# Tuning a nanobody against a bacterial antitoxin protein

The target is a bacterial antitoxin Xre/MbcA/ParS-like toxin-binding domain-containing protein.

Target sequence: MNLEQCYSSDEVWKYFVKIAKHEIASAAFNTNKSILDKLKRKLKKHNDIAYVAYYLLYNDSINWIERRIPALDNLMPIECLASEELTNRLREVLLRTPL

Starting nanobody, numbered sequentially rather than by an antibody scheme: QVQLVESGGGLVQAGGSLRLSCAASGLTSSTRFIAWFRRAPGKEREFVAAIRLRTDATYYADSVKGRFTISRDHAKNTVSLQMNSLRPEDTAVYYCAATEAPFTPEVRNPDDIDYWGQGTRVTVSA

This is the structural model for those sequences.
């Protein structure tokens, strides 16, 4: 059903959020602010997920969050926000996304 | 084996434009970035721009931001550097570079680059 362990995943998640935010804020990183702002809105204040998704998927992130994902039992990422269990599954899918 | 071949260098007057190309062959799934560096006479190589191959995310040195654009042609495995509003201080040999390093601090450090092209000379006259 779910293989993700919340306790170690929360700590790993918070650390990766810090990395993603730092990278996006760097002067060298070319941020598309319009896409990032849309991403924050569509993700309903889950800015941690917005930053990580943008860092990992860049401009395709805005399309990806409305795409049905097999690893999410064919839910869209935005649909996972309805519960903490599904939100944590979304976080784990992002943590497993290659750089 | 990864091979990088630059082209498009030349002489251009200040305010002009030039487009560099890097033809890349032998890239693997381990290759994470292609970047442009430059070396002015008597100076160290410095980072100019990079593109992450999986996402096309782009990175620029402050000195070129807004003037240079890095882009990629996925079908041809070609990375280009469009250089606009050129200045005499942009005069340098420009190198295409590739790295398996996963994060940007290593990408911007020439000591962490795994593969270098031969370089192409750009001269910007006053």
């Amino acid at each position: 059903m779910n293989l993700e362990q919340c306790y170690s995943s929360d700590e790993v998640w918070k650390y990766f959020v810090k990395i993603a935010k730092h990278e996006i804020a760097s002067a060298a990183f070319n941020t598309n602010k319009s896409i990032l702002d849309k991403l924050k809105r569509k993700l309903k204040k889950h800015n941690d997920i917005a930053y990580v998704a943008y860092y990992l998927l860049y401009n395709d992130s805005i399309n990806w969050i409305e795409r049905r994902i097999p690893a999410l039992d064919n839910l869209m990422p935005i649909e996972c926000l309805a519960s903490e269990e599904l939100t944590n599954r979304l976080r784990e899918v992002l943590l497993r996304t290659p750089l | 084996q990864v091979q990088l071949v630059e082209s498009g260098g030349g002489l251009v007057q200040a305010g002009g434009s030039l487009r560099l190309s890097c033809a890349a062959s032998g890239l693997t799934s381990s290759t994470r970035f292609i970047a442009w560096f430059r070396r002015a006479p008597g100076k160290e190589r410095e980072f100019v721009a990079a593109i992450r191959l999986r996402t096309d995310a782009t990175y620029y040195a402050d000195s070129v931001k807004g003037r240079f654009t890095i882009s990629r042609d996925h079908a041809k495995n070609t990375v280009s550097l469009q250089m606009n509003s050129l200045r005499p201080e942009d005069t340098a040999v420009y190198y295409c570079a590739a790295t398996e390093a996963p994060f940007t601090p290593e990408v911007r450090n020439p000591d962490d680059i795994d593969y270098w092209g031969q370089g192409t000379r750009v001269t910007v006259s006053a």

Every structure and outcome here is a computational prediction, untested by experiment.

## Mutant 1

The nanobody changes threonine 58 to valine and proline 102 to tryptophan. Thr58, in the CDR2 loop, hydrogen-bonds to target Asn30 through both backbone and side chain, while Pro102, in CDR3, grazes target Leu99.

Predicted binding is much weaker, with no reliable pose, so the starting design stays. Valine matches threonine's shape but lacks its hydroxyl, a plausible cost, though the bulky tryptophan may also interfere.

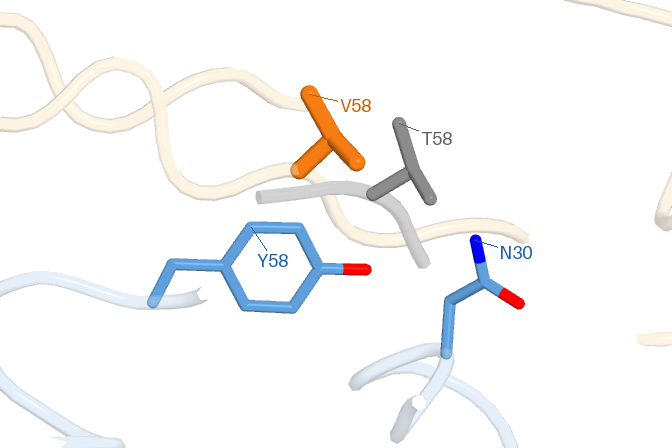
Threonine 58 to valine, with the old side chain gray, the new one orange, and target Asn30 and Tyr58 blue. Only one of the repeated predictions is pictured each time, with dashes for its possible hydrogen bonds; the text counts only contacts that most of the models share.

## Mutant 2

Next come arginine 54 to serine and threonine 104 to isoleucine. In CDR2, Arg54 hydrogen-bonds to the target backbone at Leu56 and Pro98 and rests against Pro98 and Leu99. In CDR3, Thr104 touches and hydrogen-bonds to target Glu23.

The pair makes predicted binding far weaker and is dropped. No convincing complex emerges, perhaps because serine lacks arginine's reach and isoleucine has no hydroxyl to offer the glutamate.

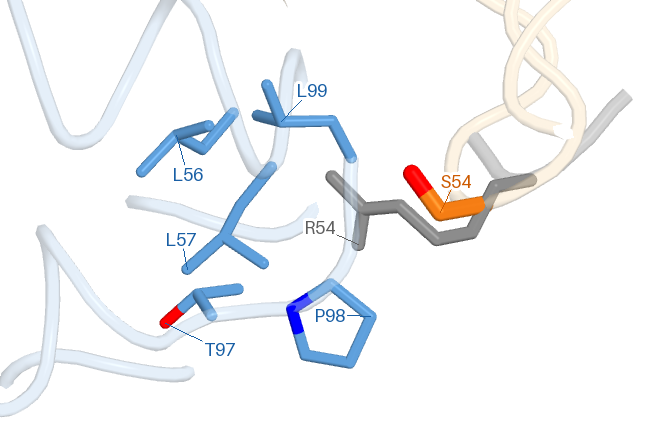
Arginine 54 to serine, near target Leu56, Pro98 and Leu99.

## Mutant 3

This mutant changes aspartate 56 to glycine and aspartate 111 to glutamate. Asp56, in CDR2, only brushes target Tyr58, and Asp111, in CDR3, has no lasting target contact.

Predicted binding is stronger, making this the best design so far. Both positions keep the same contacts or lack of them, leaving the gain unexplained. Glycine might let CDR2 turn more easily.

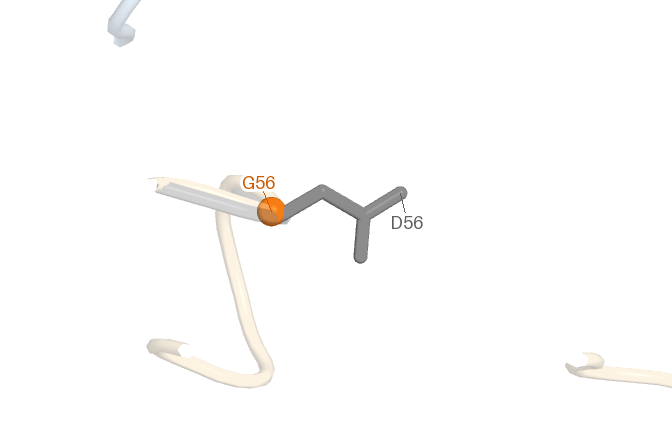
Aspartate 56 to glycine, with no target residue near enough to draw.

## Mutant 4

Two neighbors change: threonine 58 to glutamine and tyrosine 59 to isoleucine. Thr58 hydrogen-bonds to target Asn30, and Tyr59 lies against target Glu23, Ala28 and Phe29.

The result is much weaker predicted binding, and neither mutation is kept. The pose is uncertain, but glutamine may be too long to copy threonine's bond, and isoleucine lacks the ring's flat packing surface.

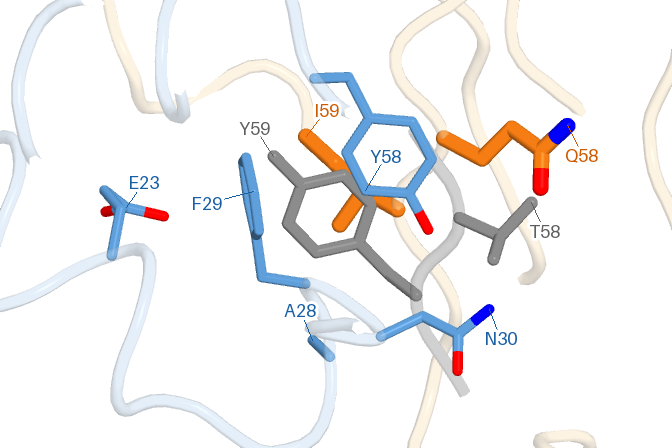
Tyrosine 59 to isoleucine and threonine 58 to glutamine, near target Ala28, Phe29 and Asn30.

## Mutant 5

The mutations are threonine 55 to valine and proline 102 to threonine. Thr55, in CDR2, sits against target Leu57, and Pro102 skims target Leu99.

Predicted binding strengthens, and both carry forward. Val55 touches target Leu57 and Tyr58, while Thr102 makes no stable contact. Binder Arg52 gains hydrogen bonds to the backbone of target Tyr55 and Leu56, although binder Phe103 leaves target Leu99 and binder Thr104 leaves target Glu23. Nonpolar valine probably suits its hydrophobic neighbors, but replacing proline could also help by loosening CDR3.

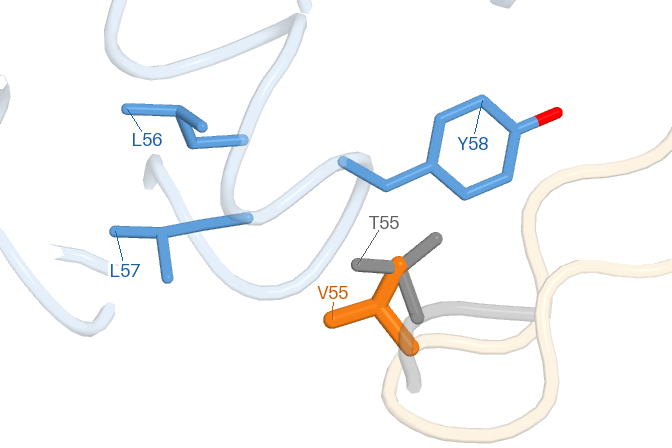
Threonine 55 to valine, beside target Leu56, Leu57 and Tyr58.

## Mutant 6

Glycine 56 to phenylalanine is paired with tyrosine 59 to tryptophan. Gly56 hardly meets target Tyr58, and Tyr59 now rests on target Ala28 and Phe29.

Predicted binding is far weaker, so the pair is discarded. Trp59 keeps that packing and adds a hydrogen bond to target Glu23, while Phe56 gains no contact. Binder Phe103 reaches target Phe16, but binder Arg54 stops packing against target Pro98 and Leu99. The larger rings may shift the nanobody, costing more than the new contacts repay.

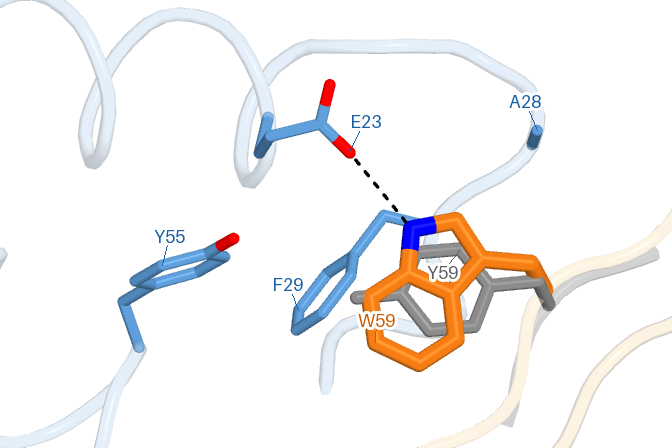
Tyrosine 59 to tryptophan, with target Glu23, Ala28, Phe29 and Tyr55.

## Mutant 7

Here CDR2 changes arginine 52 to valine and arginine 54 to tyrosine. Both arginines hydrogen-bond to the target backbone, the first at Tyr55 and Leu56, the second at Leu56 and Pro98.

Much weaker predicted binding rules this mutant out. It has no dependable pose, plausibly because neither replacement can donate hydrogen bonds to backbone carbonyls as a long, flexible arginine does.

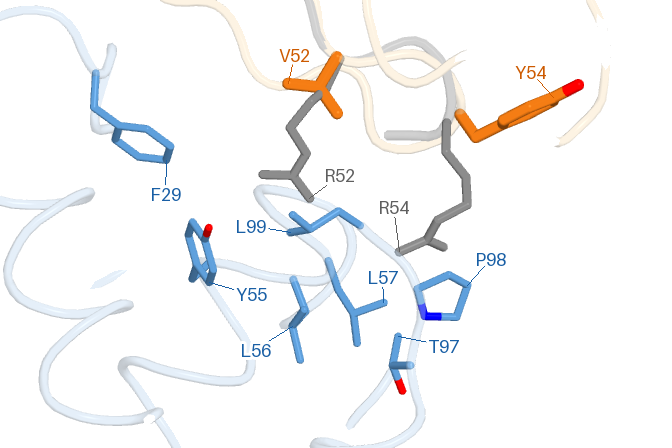
Arginine 54 to tyrosine and arginine 52 to valine, overlaid on the earlier pose near target Tyr55, Leu56 and Pro98.

## Mutant 8

In CDR3, the mutations are arginine 108 to isoleucine and aspartate 112 to glycine. Arg108 forms a salt bridge with target Glu23 and a hydrogen bond with target Ser26. Asp112 has no consistent target contact.

Predicted binding is much stronger, and this becomes the best design so far. Ile108 merely grazes target Ala28, and binder Arg52 loses its bond to target Leu56. However, binder Phe103 now lies against target Ile19 and Glu23, and the backbone of binder Thr104 hydrogen-bonds to that glutamate. Releasing the salt bridge, adding a flexible glycine, or both may let CDR3 settle against this target helix.

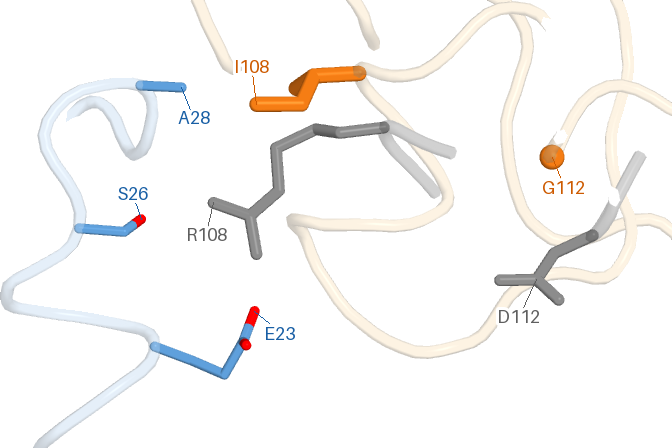
Arginine 108 to isoleucine and aspartate 112 to glycine, with target Glu23, Ser26 and Ala28.

## Mutant 9

This mutant combines threonine 58 to glutamine with tyrosine 59 to glutamine. Thr58 still bonds to target Asn30, and Tyr59 covers target Ala28 and Phe29.

Predicted binding comes out far weaker, with no clear pose, and both are rejected. Flexible, polar glutamines probably fit this target loop less well than a short hydroxyl side chain beside a ring.

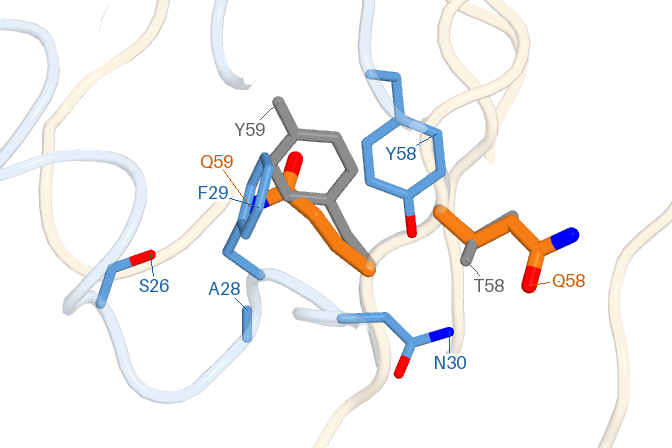
Tyrosine 59 and threonine 58 to glutamine, overlaid on the earlier pose near target Ala28, Phe29 and Asn30.

## Mutant 10

Arginine 54 to serine and threonine 104 to isoleucine return on the updated design. Arg54 bonds to the backbone of target Pro98 and leans on Pro98 and Leu99. Thr104 bonds to target Glu23 through backbone and side chain.

Again predicted binding is much weaker, and the pair is dropped. Ser54 scarcely reaches target Leu99. Ile104 touches target Glu23 and keeps the backbone bond, but the side-chain bonds lost at both positions likely matter.

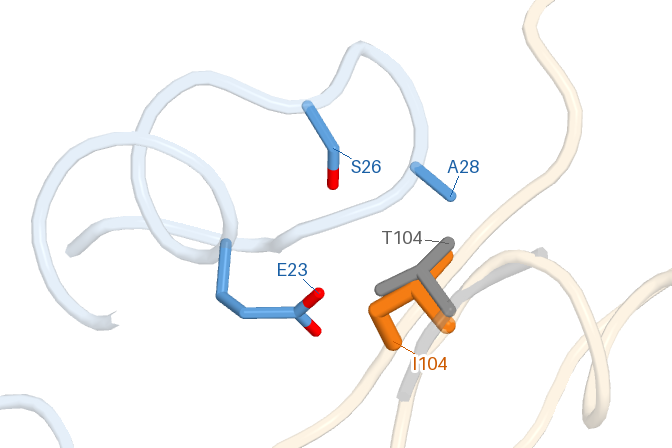
Threonine 104 to isoleucine, beside target Glu23, Ser26 and Ala28.

## Mutant 11

The changes are arginine 54 to methionine and glycine 56 to tryptophan. Arg54 holds the target's tail at Pro98 and Leu99, while Gly56 brushes target Tyr58.

With far weaker predicted binding and no settled pose, neither is retained. Methionine is long but cannot donate arginine's hydrogen bond, and tryptophan may crowd a loop that seems to prefer glycine.

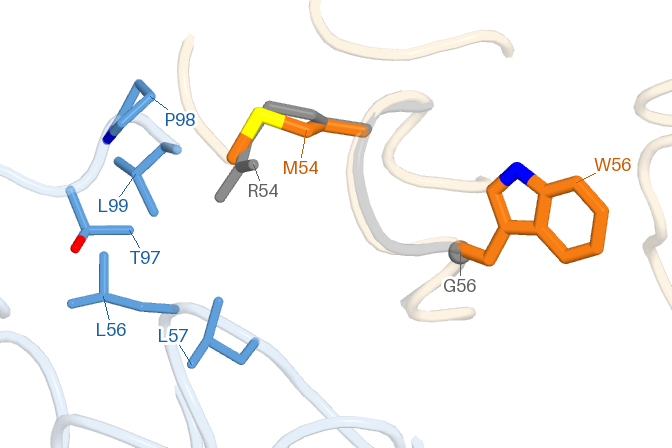
Arginine 54 to methionine and glycine 56 to tryptophan, overlaid on the earlier pose near target Pro98 and Leu99.

## Mutant 12

Arginine 32 to tyrosine accompanies arginine 54 to threonine. Arg32, in CDR1, lightly touches target Leu99, in the tail that binder Arg54 holds.

Predicted binding weakens sharply, so nothing carries forward. Tyr32 remains peripheral. Thr54 touches and hydrogen-bonds to target Leu99 but misses Pro98, and binder Phe103 loses target Glu23. Threonine may be too short to engage the whole tail.

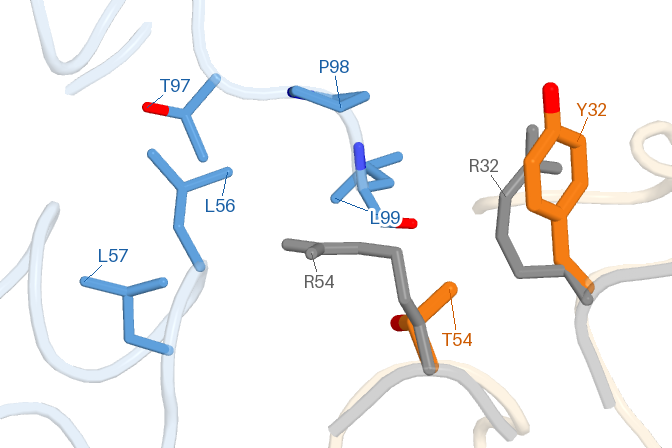
Arginine 54 to threonine and arginine 32 to tyrosine, near target Pro98 and Leu99.

## Mutant 13

Next are arginine 32 to lysine and phenylalanine 103 to tryptophan. Arg32 skims target Leu99, and Phe103 sits against target Ile19 and Glu23.

These conservative swaps give much weaker predicted binding and are set aside. Lys32 still skims target Leu99, but Trp103 loses target Ile19. Binder Arg54 gains a bond to the backbone of target Leu99 while losing its packing against Pro98. The larger ring may fit the helix poorly.

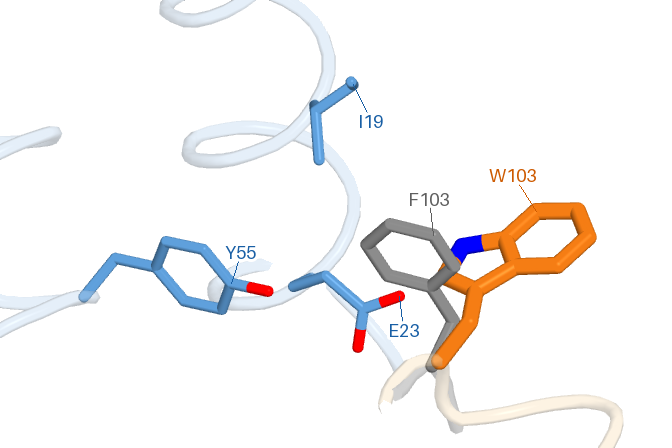
Phenylalanine 103 to tryptophan, with target Ile19, Glu23 and Tyr55.

## Mutant 14

This mutant changes arginine 32 to glutamine and tyrosine 59 to phenylalanine. Arg32 just reaches target Leu99, and Tyr59 rests on target Ala28 and Phe29.

Predicted binding is far weaker, no reliable pose forms, and the mutant is dropped. The contacts do not explain this, since the ring survives. Tyrosine's hydroxyl or arginine's charge may matter indirectly.

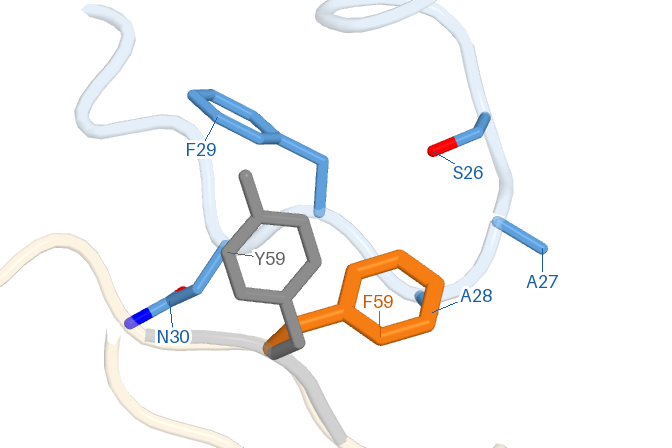
Tyrosine 59 to phenylalanine, overlaid on the earlier pose near target Ala28 and Phe29.

## Mutant 15

Arginine 32 to asparagine comes with arginine 54 to lysine. Arg32 grazes target Leu99, while Arg54 bonds to target Pro98 and lies against both tail residues.

The pair leaves predicted binding much weaker and is not kept. Lys54 preserves the hydrogen bond and the contact with target Leu99, but not the packing against Pro98. Asn32 has no stable contact, and binder Phe103 loses target Glu23. Charge alone may not replace arginine's flat tip, though position 32 could share the blame.

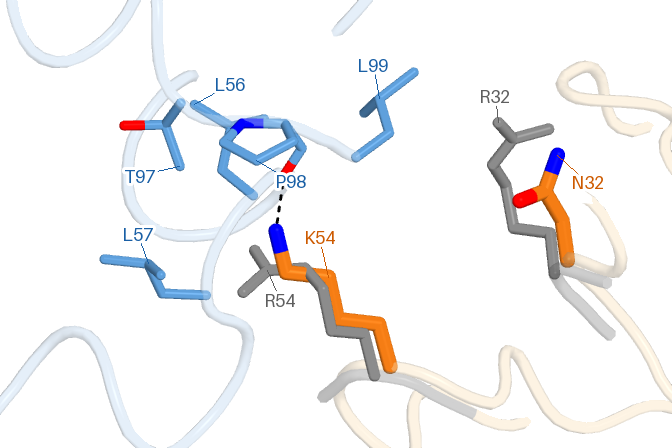
Arginine 54 to lysine and arginine 32 to asparagine, near target Pro98 and Leu99.

## Mutant 16

CDR3 changes phenylalanine 103 to methionine and threonine 104 to lysine. Phe103 contacts target Ile19 and Glu23, and Thr104 hydrogen-bonds to that glutamate.

Predicted binding is much weaker, with an uncertain pose, so both are discarded. Lysine could in principle pair with glutamate, but two flexible chains may hold this helix less well than a ring and a compact threonine.

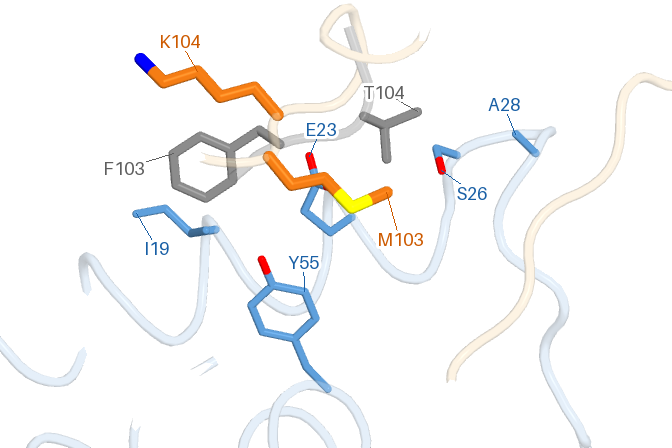
Phenylalanine 103 to methionine and threonine 104 to lysine, overlaid on the earlier pose near target Ile19 and Glu23.

## Mutant 17

Arginine 54 to serine now joins threonine 104 to tyrosine. Arg54 engages target Pro98 and Leu99, and Thr104 bonds to target Glu23.

Far weaker predicted binding leaves the best design so far in place. Tyr104 keeps its backbone bond and lies against target Glu23 and Ser26, and binder Tyr59 gains a bond to that glutamate. Yet Ser54 only brushes target Leu99, suggesting that these additions cannot offset releasing the tail.

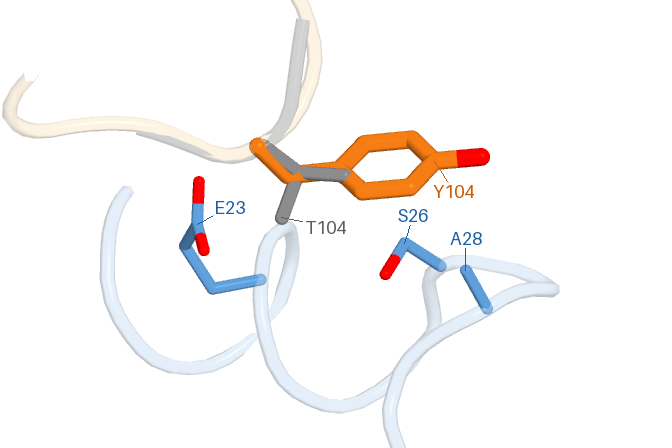
Threonine 104 to tyrosine, beside target Glu23, Ser26 and Ala28.

## Mutant 18

The mutations are arginine 54 to valine and alanine 57 to tryptophan. Arg54 holds the target's tail, and Ala57, also in CDR2, sits against target Tyr58.

Predicted binding is much weaker, with no convincing pose, and neither is adopted. Valine cannot make arginine's hydrogen bond, and tryptophan may overfill the space alanine occupies.

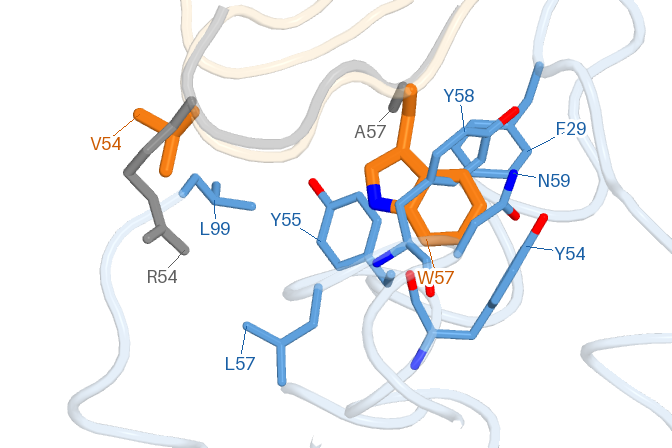
Arginine 54 to valine and alanine 57 to tryptophan, overlaid on the earlier pose near target Leu57, Tyr58 and Leu99.

## What this target wants from a binder

The best design overall is mutant 8, which includes the mutations of mutants 3 and 5. It carries Val55, Gly56, Thr102, Ile108, Glu111 and Gly112. Its interface is confidently modelled, and its predicted binding is much stronger than the starting nanobody's.

Final sequence: QVQLVESGGGLVQAGGSLRLSCAASGLTSSTRFIAWFRRAPGKEREFVAAIRLRVGATYYADSVKGRFTISRDHAKNTVSLQMNSLRPEDTAVYYCAATEATFTPEVINPEGIDYWGQGTRVTVSA

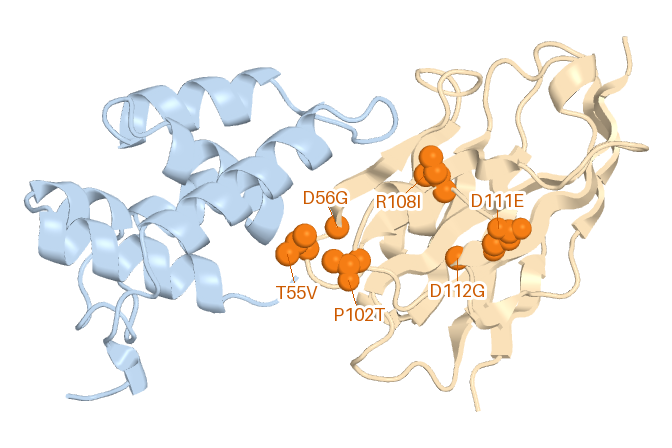
The final complex, with the target pale blue, the nanobody pale orange and the changed side chains as orange spheres.

Mutations always came in pairs, so each position's preference is an inference. In CDR2, the predictions favor long hydrogen-bond donors: Arg52 for the backbone of target Tyr55, and Arg54 for the target's tail. They favor compact nonpolar residues, Val55 and Ala57, at the patch formed by target Leu57 and Tyr58, with glycine between them.

Along the target loop from Ala28 to Asn30, the favored binder offers the short hydroxyl side chain of Thr58, the ring of Tyr59, and backbone hydrogen bonds from Thr58 and framework Tyr60. At the helix bearing target Ile19 and Glu23, it uses Phe103 for packing and Thr104 for hydrogen bonding, with no need for a salt bridge from position 108.

The predictions argue against bulky rings at binder positions 56 and 57, and suggest caution with Arg32 despite its slight contact. They also discourage replacing binder Arg54, Thr58, Tyr59, Phe103 or Thr104: every mutant that does so has much weaker predicted binding, even when the substitute is a close chemical relative.